The site on this NlpC/P60 domain-containing protein from Gammaproteobacteria poses a problem of mixed chemistry. Its strands and neighbouring loops and helices set valines and leucines among histidines and charged side chains. Covering nonpolar groups is generally favorable, but covering polar ones strips away their water, a cost that hydrogen bonds or salt bridges can repay. A binder has to manage both on the same surface.

Target sequence: MNTVPKHTQEHILALARRCLLTPFRHQGRQIGIGLDCAGVAFYILDQLGLPYTDLTGYPRTPYKGMLKAAMDAQPSLRPVATPEPGDILLMRITRAPQHVAIYSGLIDGHPHIIHSYSTVEKVVEHVIDADWRARIIQAYRITP

Starting minibinder, 83 residues: SGREEFFRHLGLMARVLMPGLKAERRELERRLRALAGKPTAAIRAEAERFFDEQAAKSSDPARWRLRKRDILQNIFVAGRFFQ

All structures and binding effects described here are computed predictions, not experimental measurements.

The binder starts with helices 1 and 4 against the target. From helix 1, Arg8 forms a salt bridge with target Glu121, while His9, Leu12, Met13 and Val16 cover a patch made of target Leu21, Val120, Glu121, Lys122, Val124 and His126. From helix 4, Arg63 pairs with target Asp129, Leu66 rests on target His110, and Arg69 lies against target Asp108. Farther along, Asp70 meets target His112, His126 and Val127, and Phe81 covers target Leu21.

Each design makes one substitution in the baseline, meaning the best binder so far, and is compared with it. Substitutions always refer to binder residues.

## Design 1: p.Asp70Tyr

With p.Asp70Tyr in helix 4, the binder is predicted to fall far short of the baseline. The aspartate hydrogen-bonds to target His112 and the backbone of target Val127, and lies against target His126 and Val127. Tyrosine removes the charge and adds a large ring, which may not fit this closely surrounded position. The variant has no reliable bound structure to confirm that reading. Asp70 stays.

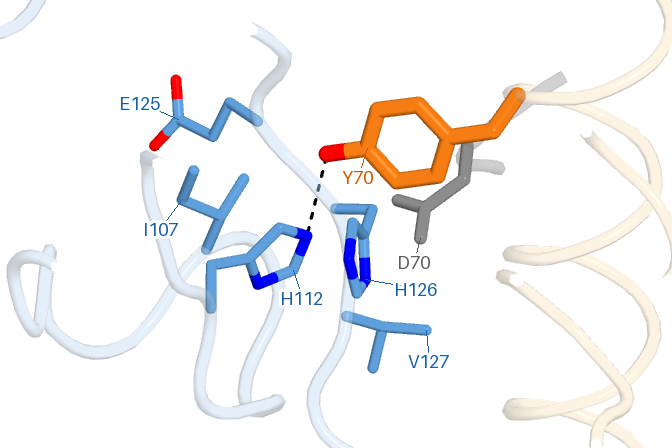
The p.Asp70Tyr substitution, with the old side chain in gray, the new one in orange, and target residues including His112, His126 and Val127 in blue. Here and below, any dashes link polar atoms that lie close in one sampled model; the text follows the consensus of the predictions, so the two can differ.

## Design 2: p.Leu66Ala

When p.Leu66Ala is applied, predicted binding weakens sharply. Leucine reaches from helix 4 to target His110, whose ring offers a flat face for packing. Alanine's methyl group is probably too short to cover it, although the variant cannot be placed with confidence. Leu66 is retained.

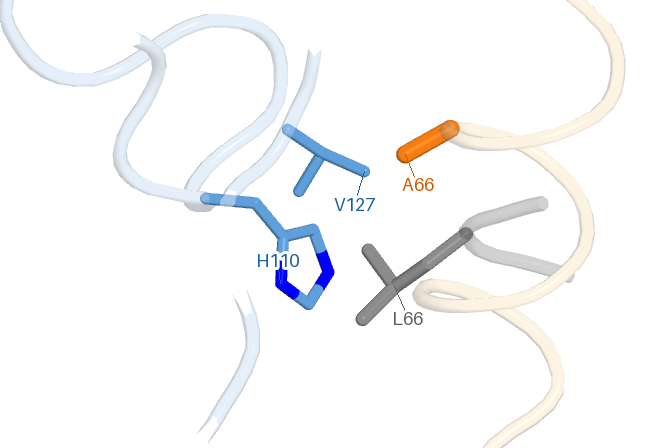
The p.Leu66Ala substitution beside target His110 and Val127.

## Design 3: p.Phe81Leu

The substitution p.Phe81Leu is expected to yield a much looser binder. Phe81, at the end of helix 4, rests on target Leu21, and no dependable arrangement emerges for its replacement. Both side chains are nonpolar, so the result suggests that the ring's size or flat shape matters too. The baseline keeps phenylalanine.

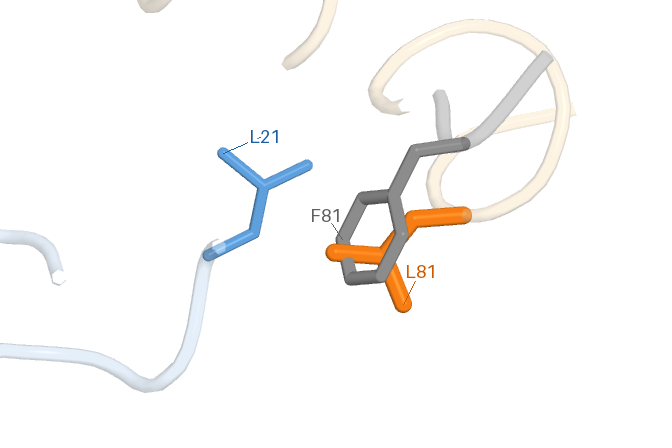
The p.Phe81Leu substitution next to target Leu21.

## Design 4: p.Asn74Met

After p.Asn74Met, modelled binding deteriorates. Asn74 in helix 4 only grazes target Glu125, and methionine finds no lasting partner. Elsewhere, target Val120 gains contact with binder Met13 and loses it with binder Val16. A longer, nonpolar side chain seems to offer little to this polar spot, and it is not kept.

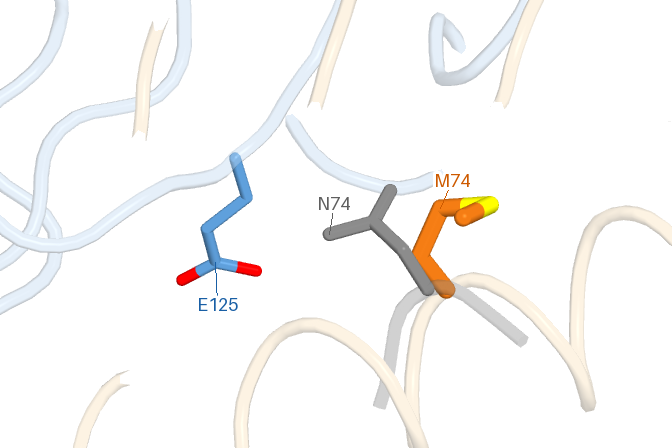
The p.Asn74Met substitution near target Glu125.

## Design 5: p.Leu12Phe

On this prediction, p.Leu12Phe would make binding much weaker. Leu12 in helix 1 nestles against target Val120 and Glu121. Phenylalanine is also hydrophobic, but its wider, rigid ring may crowd them. That remains an inference, since the variant's position on the target is uncertain. Leu12 stays.

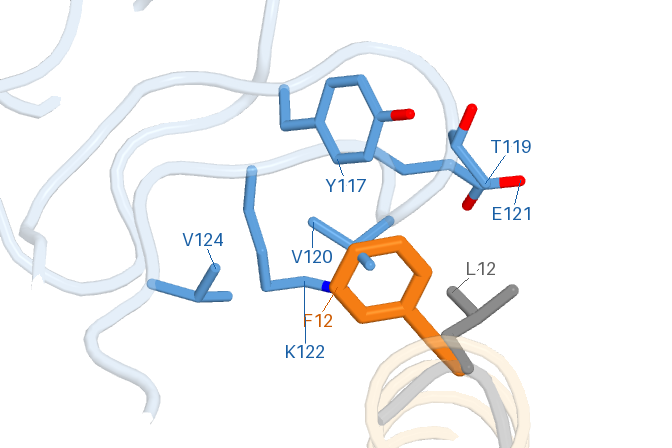
The p.Leu12Phe variant overlaid on the baseline pose, with target residues including Val120 and Glu121.

## Design 6: p.Arg8Val

With p.Arg8Val, the binder is predicted to underperform the baseline. Arginine extends a positive charge from helix 1 to the carboxylate of target Glu121. Short, neutral valine cannot form that salt bridge, a plausible cause of the decline, though its own contacts cannot be assigned reliably. Arg8 is retained.

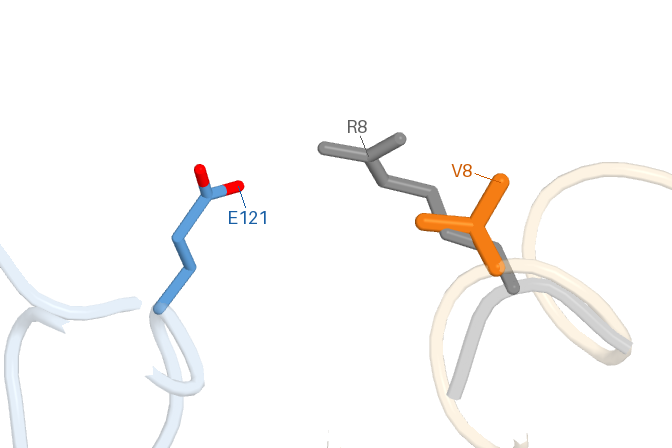
The p.Arg8Val substitution opposite target Glu121.

## Design 7: p.Asn74Gln

When p.Asn74Gln is applied, predicted binding strengthens greatly. Where asparagine only brushes target Glu125, glutamine hydrogen-bonds to its backbone. An extra methylene apparently brings the amide within range. Methionine has similar length but no hydrogen-bond donor, so reach and polarity both seem necessary.

Other contacts shift as well. Binder Met13 gains target Val120, binder Val16 exchanges Val120 for target Trp132, and binder Leu66 adds target Val127. Binder Asp70 loses its hydrogen bond to target His112. The benefit may therefore include a resettling of both helices. The Gln74 design becomes the baseline.

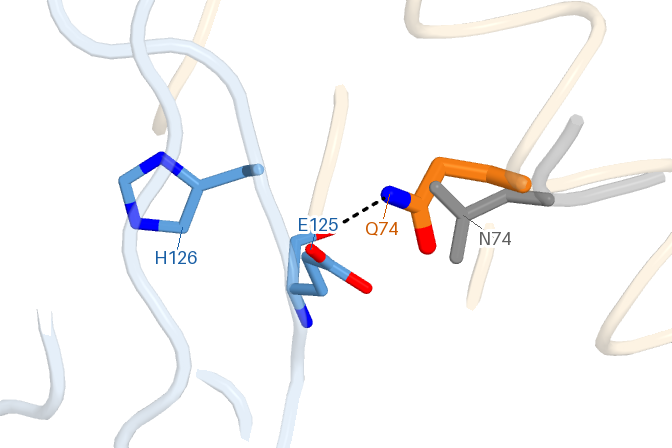
The p.Asn74Gln substitution with target Glu125 and His126.

## Design 8: p.Phe82Ser

Applied to this baseline, p.Phe82Ser is expected to give a far looser binder. Phe82 sits in the loop after helix 4 and joins binder Phe81 against target Leu21. Small, polar serine would probably leave that leucine more exposed, but there is no trustworthy bound structure to inspect. Phe82 stays.

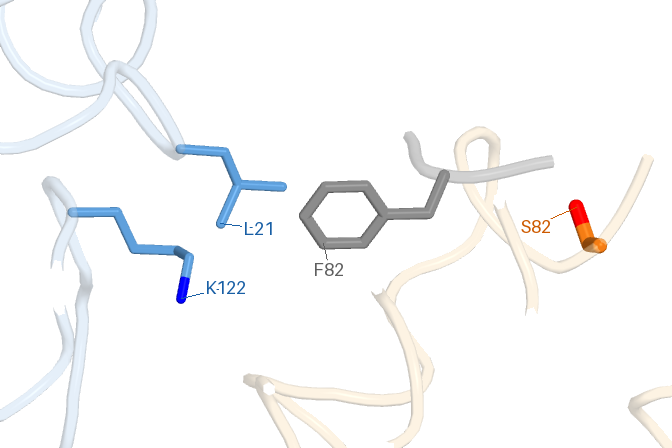
The p.Phe82Ser variant overlaid on the baseline pose, beside target Leu21 and Lys122.

## Design 9: p.Arg8Gln

After p.Arg8Gln, computed binding deteriorates markedly. The salt bridge to target Glu121 disappears, and glutamine makes no persistent contact in its place. Binder Phe82 also loses touch with target Leu21. A neutral amide appears to be a poor stand-in for arginine's charge and reach, so the baseline is unchanged.

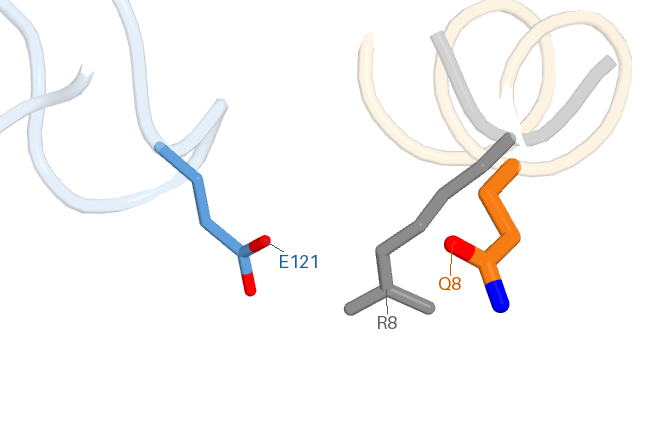
The p.Arg8Gln substitution near target Glu121.

## Design 10: p.Arg8Glu

By this prediction, p.Arg8Glu would make binding far weaker. Glutamate gives up the salt bridge without finding a stable partner, and binder Leu12 stops touching target Glu121. Repulsion between the acids may contribute, but valine and glutamine also fare poorly, so the likelier common cause is the loss of a long, positive side chain. Arg8 stays.

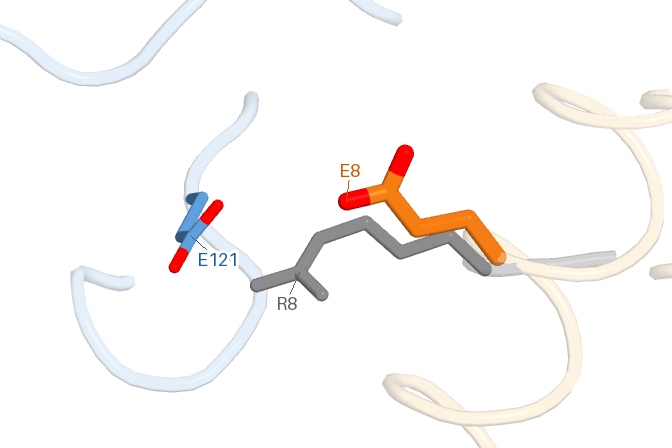
The p.Arg8Glu substitution with target Glu121.

## Design 11: p.Ala78Gly

With p.Ala78Gly, the binder is predicted to perform far below the baseline. Ala78 only skims target Leu21, and the glycine variant has no well-defined placement. So slight a contact does not explain so large a loss. Glycine's flexible backbone may instead destabilize helix 4. Alanine is kept.

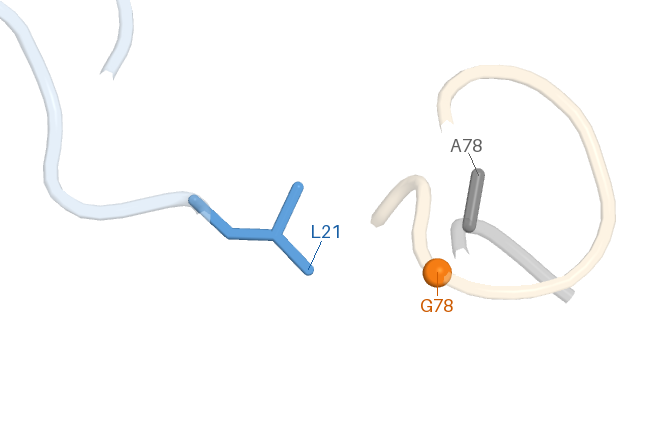
The p.Ala78Gly substitution beside target Leu21.

## Design 12: p.Leu66Met

When p.Leu66Met is applied, binding is expected to strengthen. Methionine lies against target His110 and Val127, just as leucine does, so the partners alone do not account for the gain. Its longer, unbranched chain may follow their surfaces more closely, which would also fit alanine's poor result. Met66 joins Gln74 in the baseline.

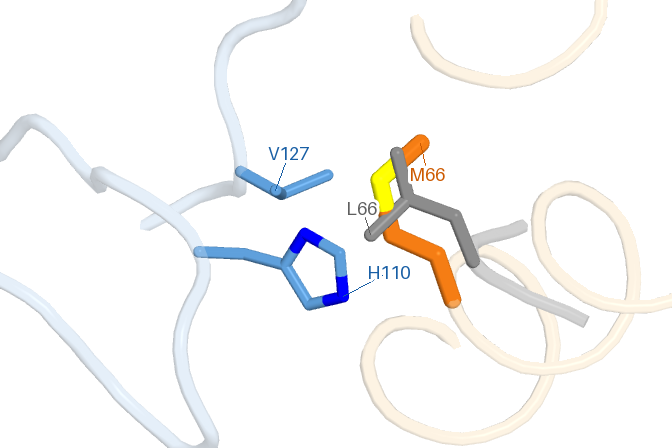
The p.Leu66Met substitution with target His110 and Val127.

## Design 13: p.Phe81Tyr

The substitution p.Phe81Tyr yields a binder predicted to be about equivalent to the baseline. Tyrosine preserves the contact with target Leu21, and binder Arg69 gains a hydrogen bond to target His110 without clear net benefit. Read alongside leucine at this position, the result suggests that the aromatic ring matters and an added hydroxyl is tolerated. The baseline keeps Phe81.

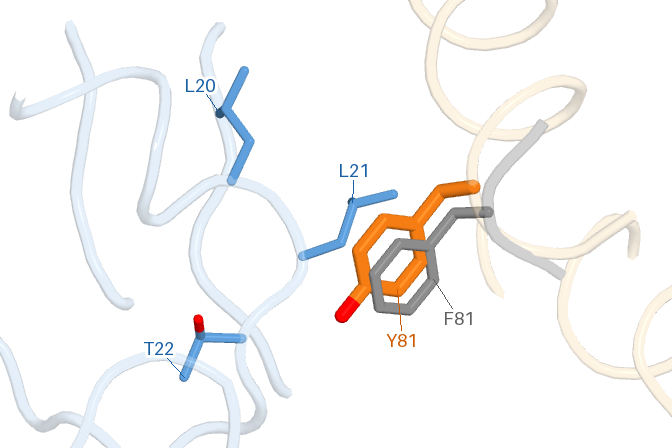
The p.Phe81Tyr substitution near target Leu20, Leu21 and Thr22.

## Design 14: p.Asp70His

After p.Asp70His, modelled binding deteriorates sharply. In this baseline, aspartate touches target His126 and Val127 and hydrogen-bonds to the latter's backbone. Histidine still touches Val127, and now leans on and hydrogen-bonds to target His112, but it loses the backbone bond and the His126 contact. A new hydrogen bond must be weighed against what it displaces. As with tyrosine, a ring seems less suited here than a compact carboxylate. Asp70 stays.

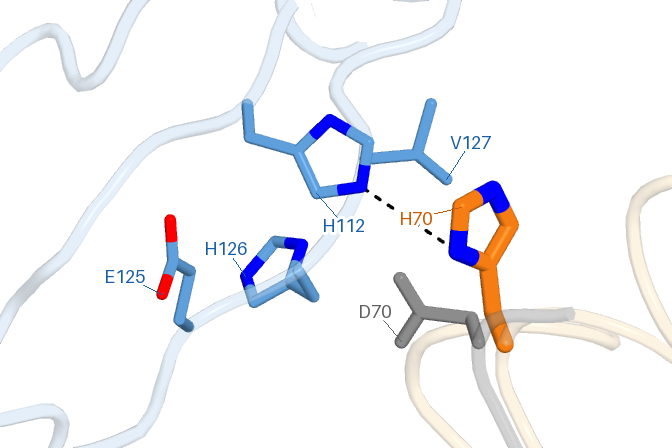
The p.Asp70His substitution among target His112, Glu125, His126 and Val127.

## Design 15: p.Arg69Met

On this prediction, p.Arg69Met would make binding stronger. In the baseline, Arg69 of helix 4 rests against target Asp108 and forms a salt bridge with it. Methionine forfeits the charge pairing, but still touches Asp108 and spreads across target His110, His112 and Val127. This broader packing plausibly outweighs the salt bridge, since charged groups pay heavily for shedding water. Met69 is carried forward with Met66 and Gln74.

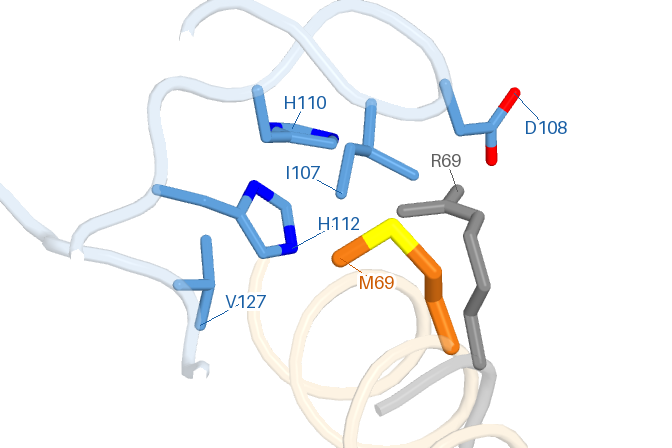
The p.Arg69Met substitution with target Ile107, Asp108, His110, His112 and Val127.

## Design 16: p.Met66Ala

With p.Met66Ala, the binder is predicted to do far worse than the baseline. Met66 now covers target His110, Val127 and Asp129, whereas alanine scarcely reaches His110. Binder Met69 also loses target His112 and Val127, suggesting that the methionines, about a helical turn apart, support each other's packing. Binder Leu17 gains contact with target His126 and binder Asp70 recovers its hydrogen bond to target His112, but these apparently do not compensate. Met66 is retained.

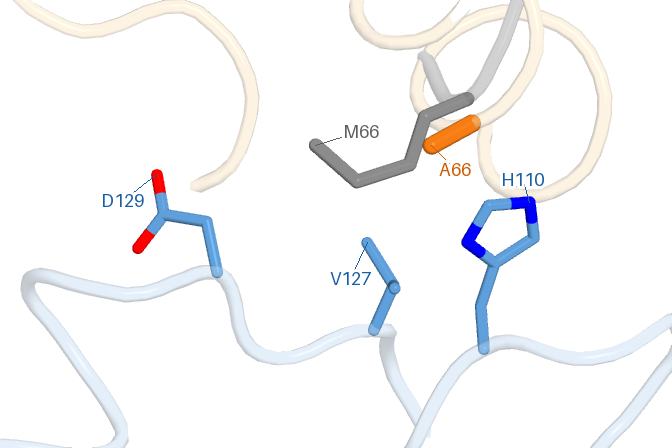
The p.Met66Ala substitution beside target His110, Val127 and Asp129.

## What the target asks of a binder

The best overall is design 15, which combines p.Leu66Met, p.Arg69Met and p.Asn74Gln. It is predicted to bind far better than the starting minibinder, and its interface is modelled with confidence.

Final sequence: SGREEFFRHLGLMARVLMPGLKAERRELERRLRALAGKPTAAIRAEAERFFDEQAAKSSDPARWRMRKMDILQQIFVAGRFFQ

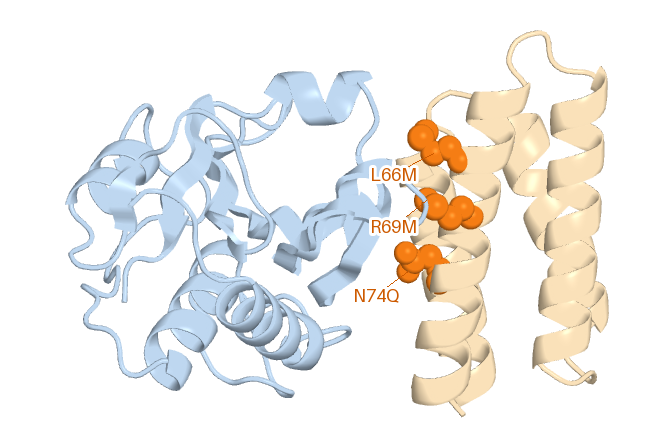
The whole final complex, with the target in pale blue, the binder in pale orange, and the substituted side chains Met66, Met69 and Gln74 as orange spheres.

Along binder helix 4, the predictions favor long, flexible, nonpolar side chains at positions 66 and 69, where methionines cover the region around target His110 and Val127. Position 74 does best with an amide long enough to reach the backbone of target Glu125. Position 70 prefers aspartate to either ring tried, although in the final model it lies against target His126 and Val127 without its earlier hydrogen bonds, so compact size may be part of its value. Around target Leu21, the predictions favor aromatic rings: phenylalanine or tyrosine at binder position 81, and phenylalanine at 82.

On helix 1, they favor arginine at position 8 to pair with target Glu121, and leucine at 12 against target Val120 and Glu121. Binder His9, Met13 and Val16, like Val77 on helix 4, also contact the target in the final model, but their preferences are untested.

The changes to avoid, on these predictions, are removing the positive charge at binder position 8, introducing rings at 12 or 70, placing methionine at 74 or glycine at 78, and shrinking the side chains at 66, 81 or 82.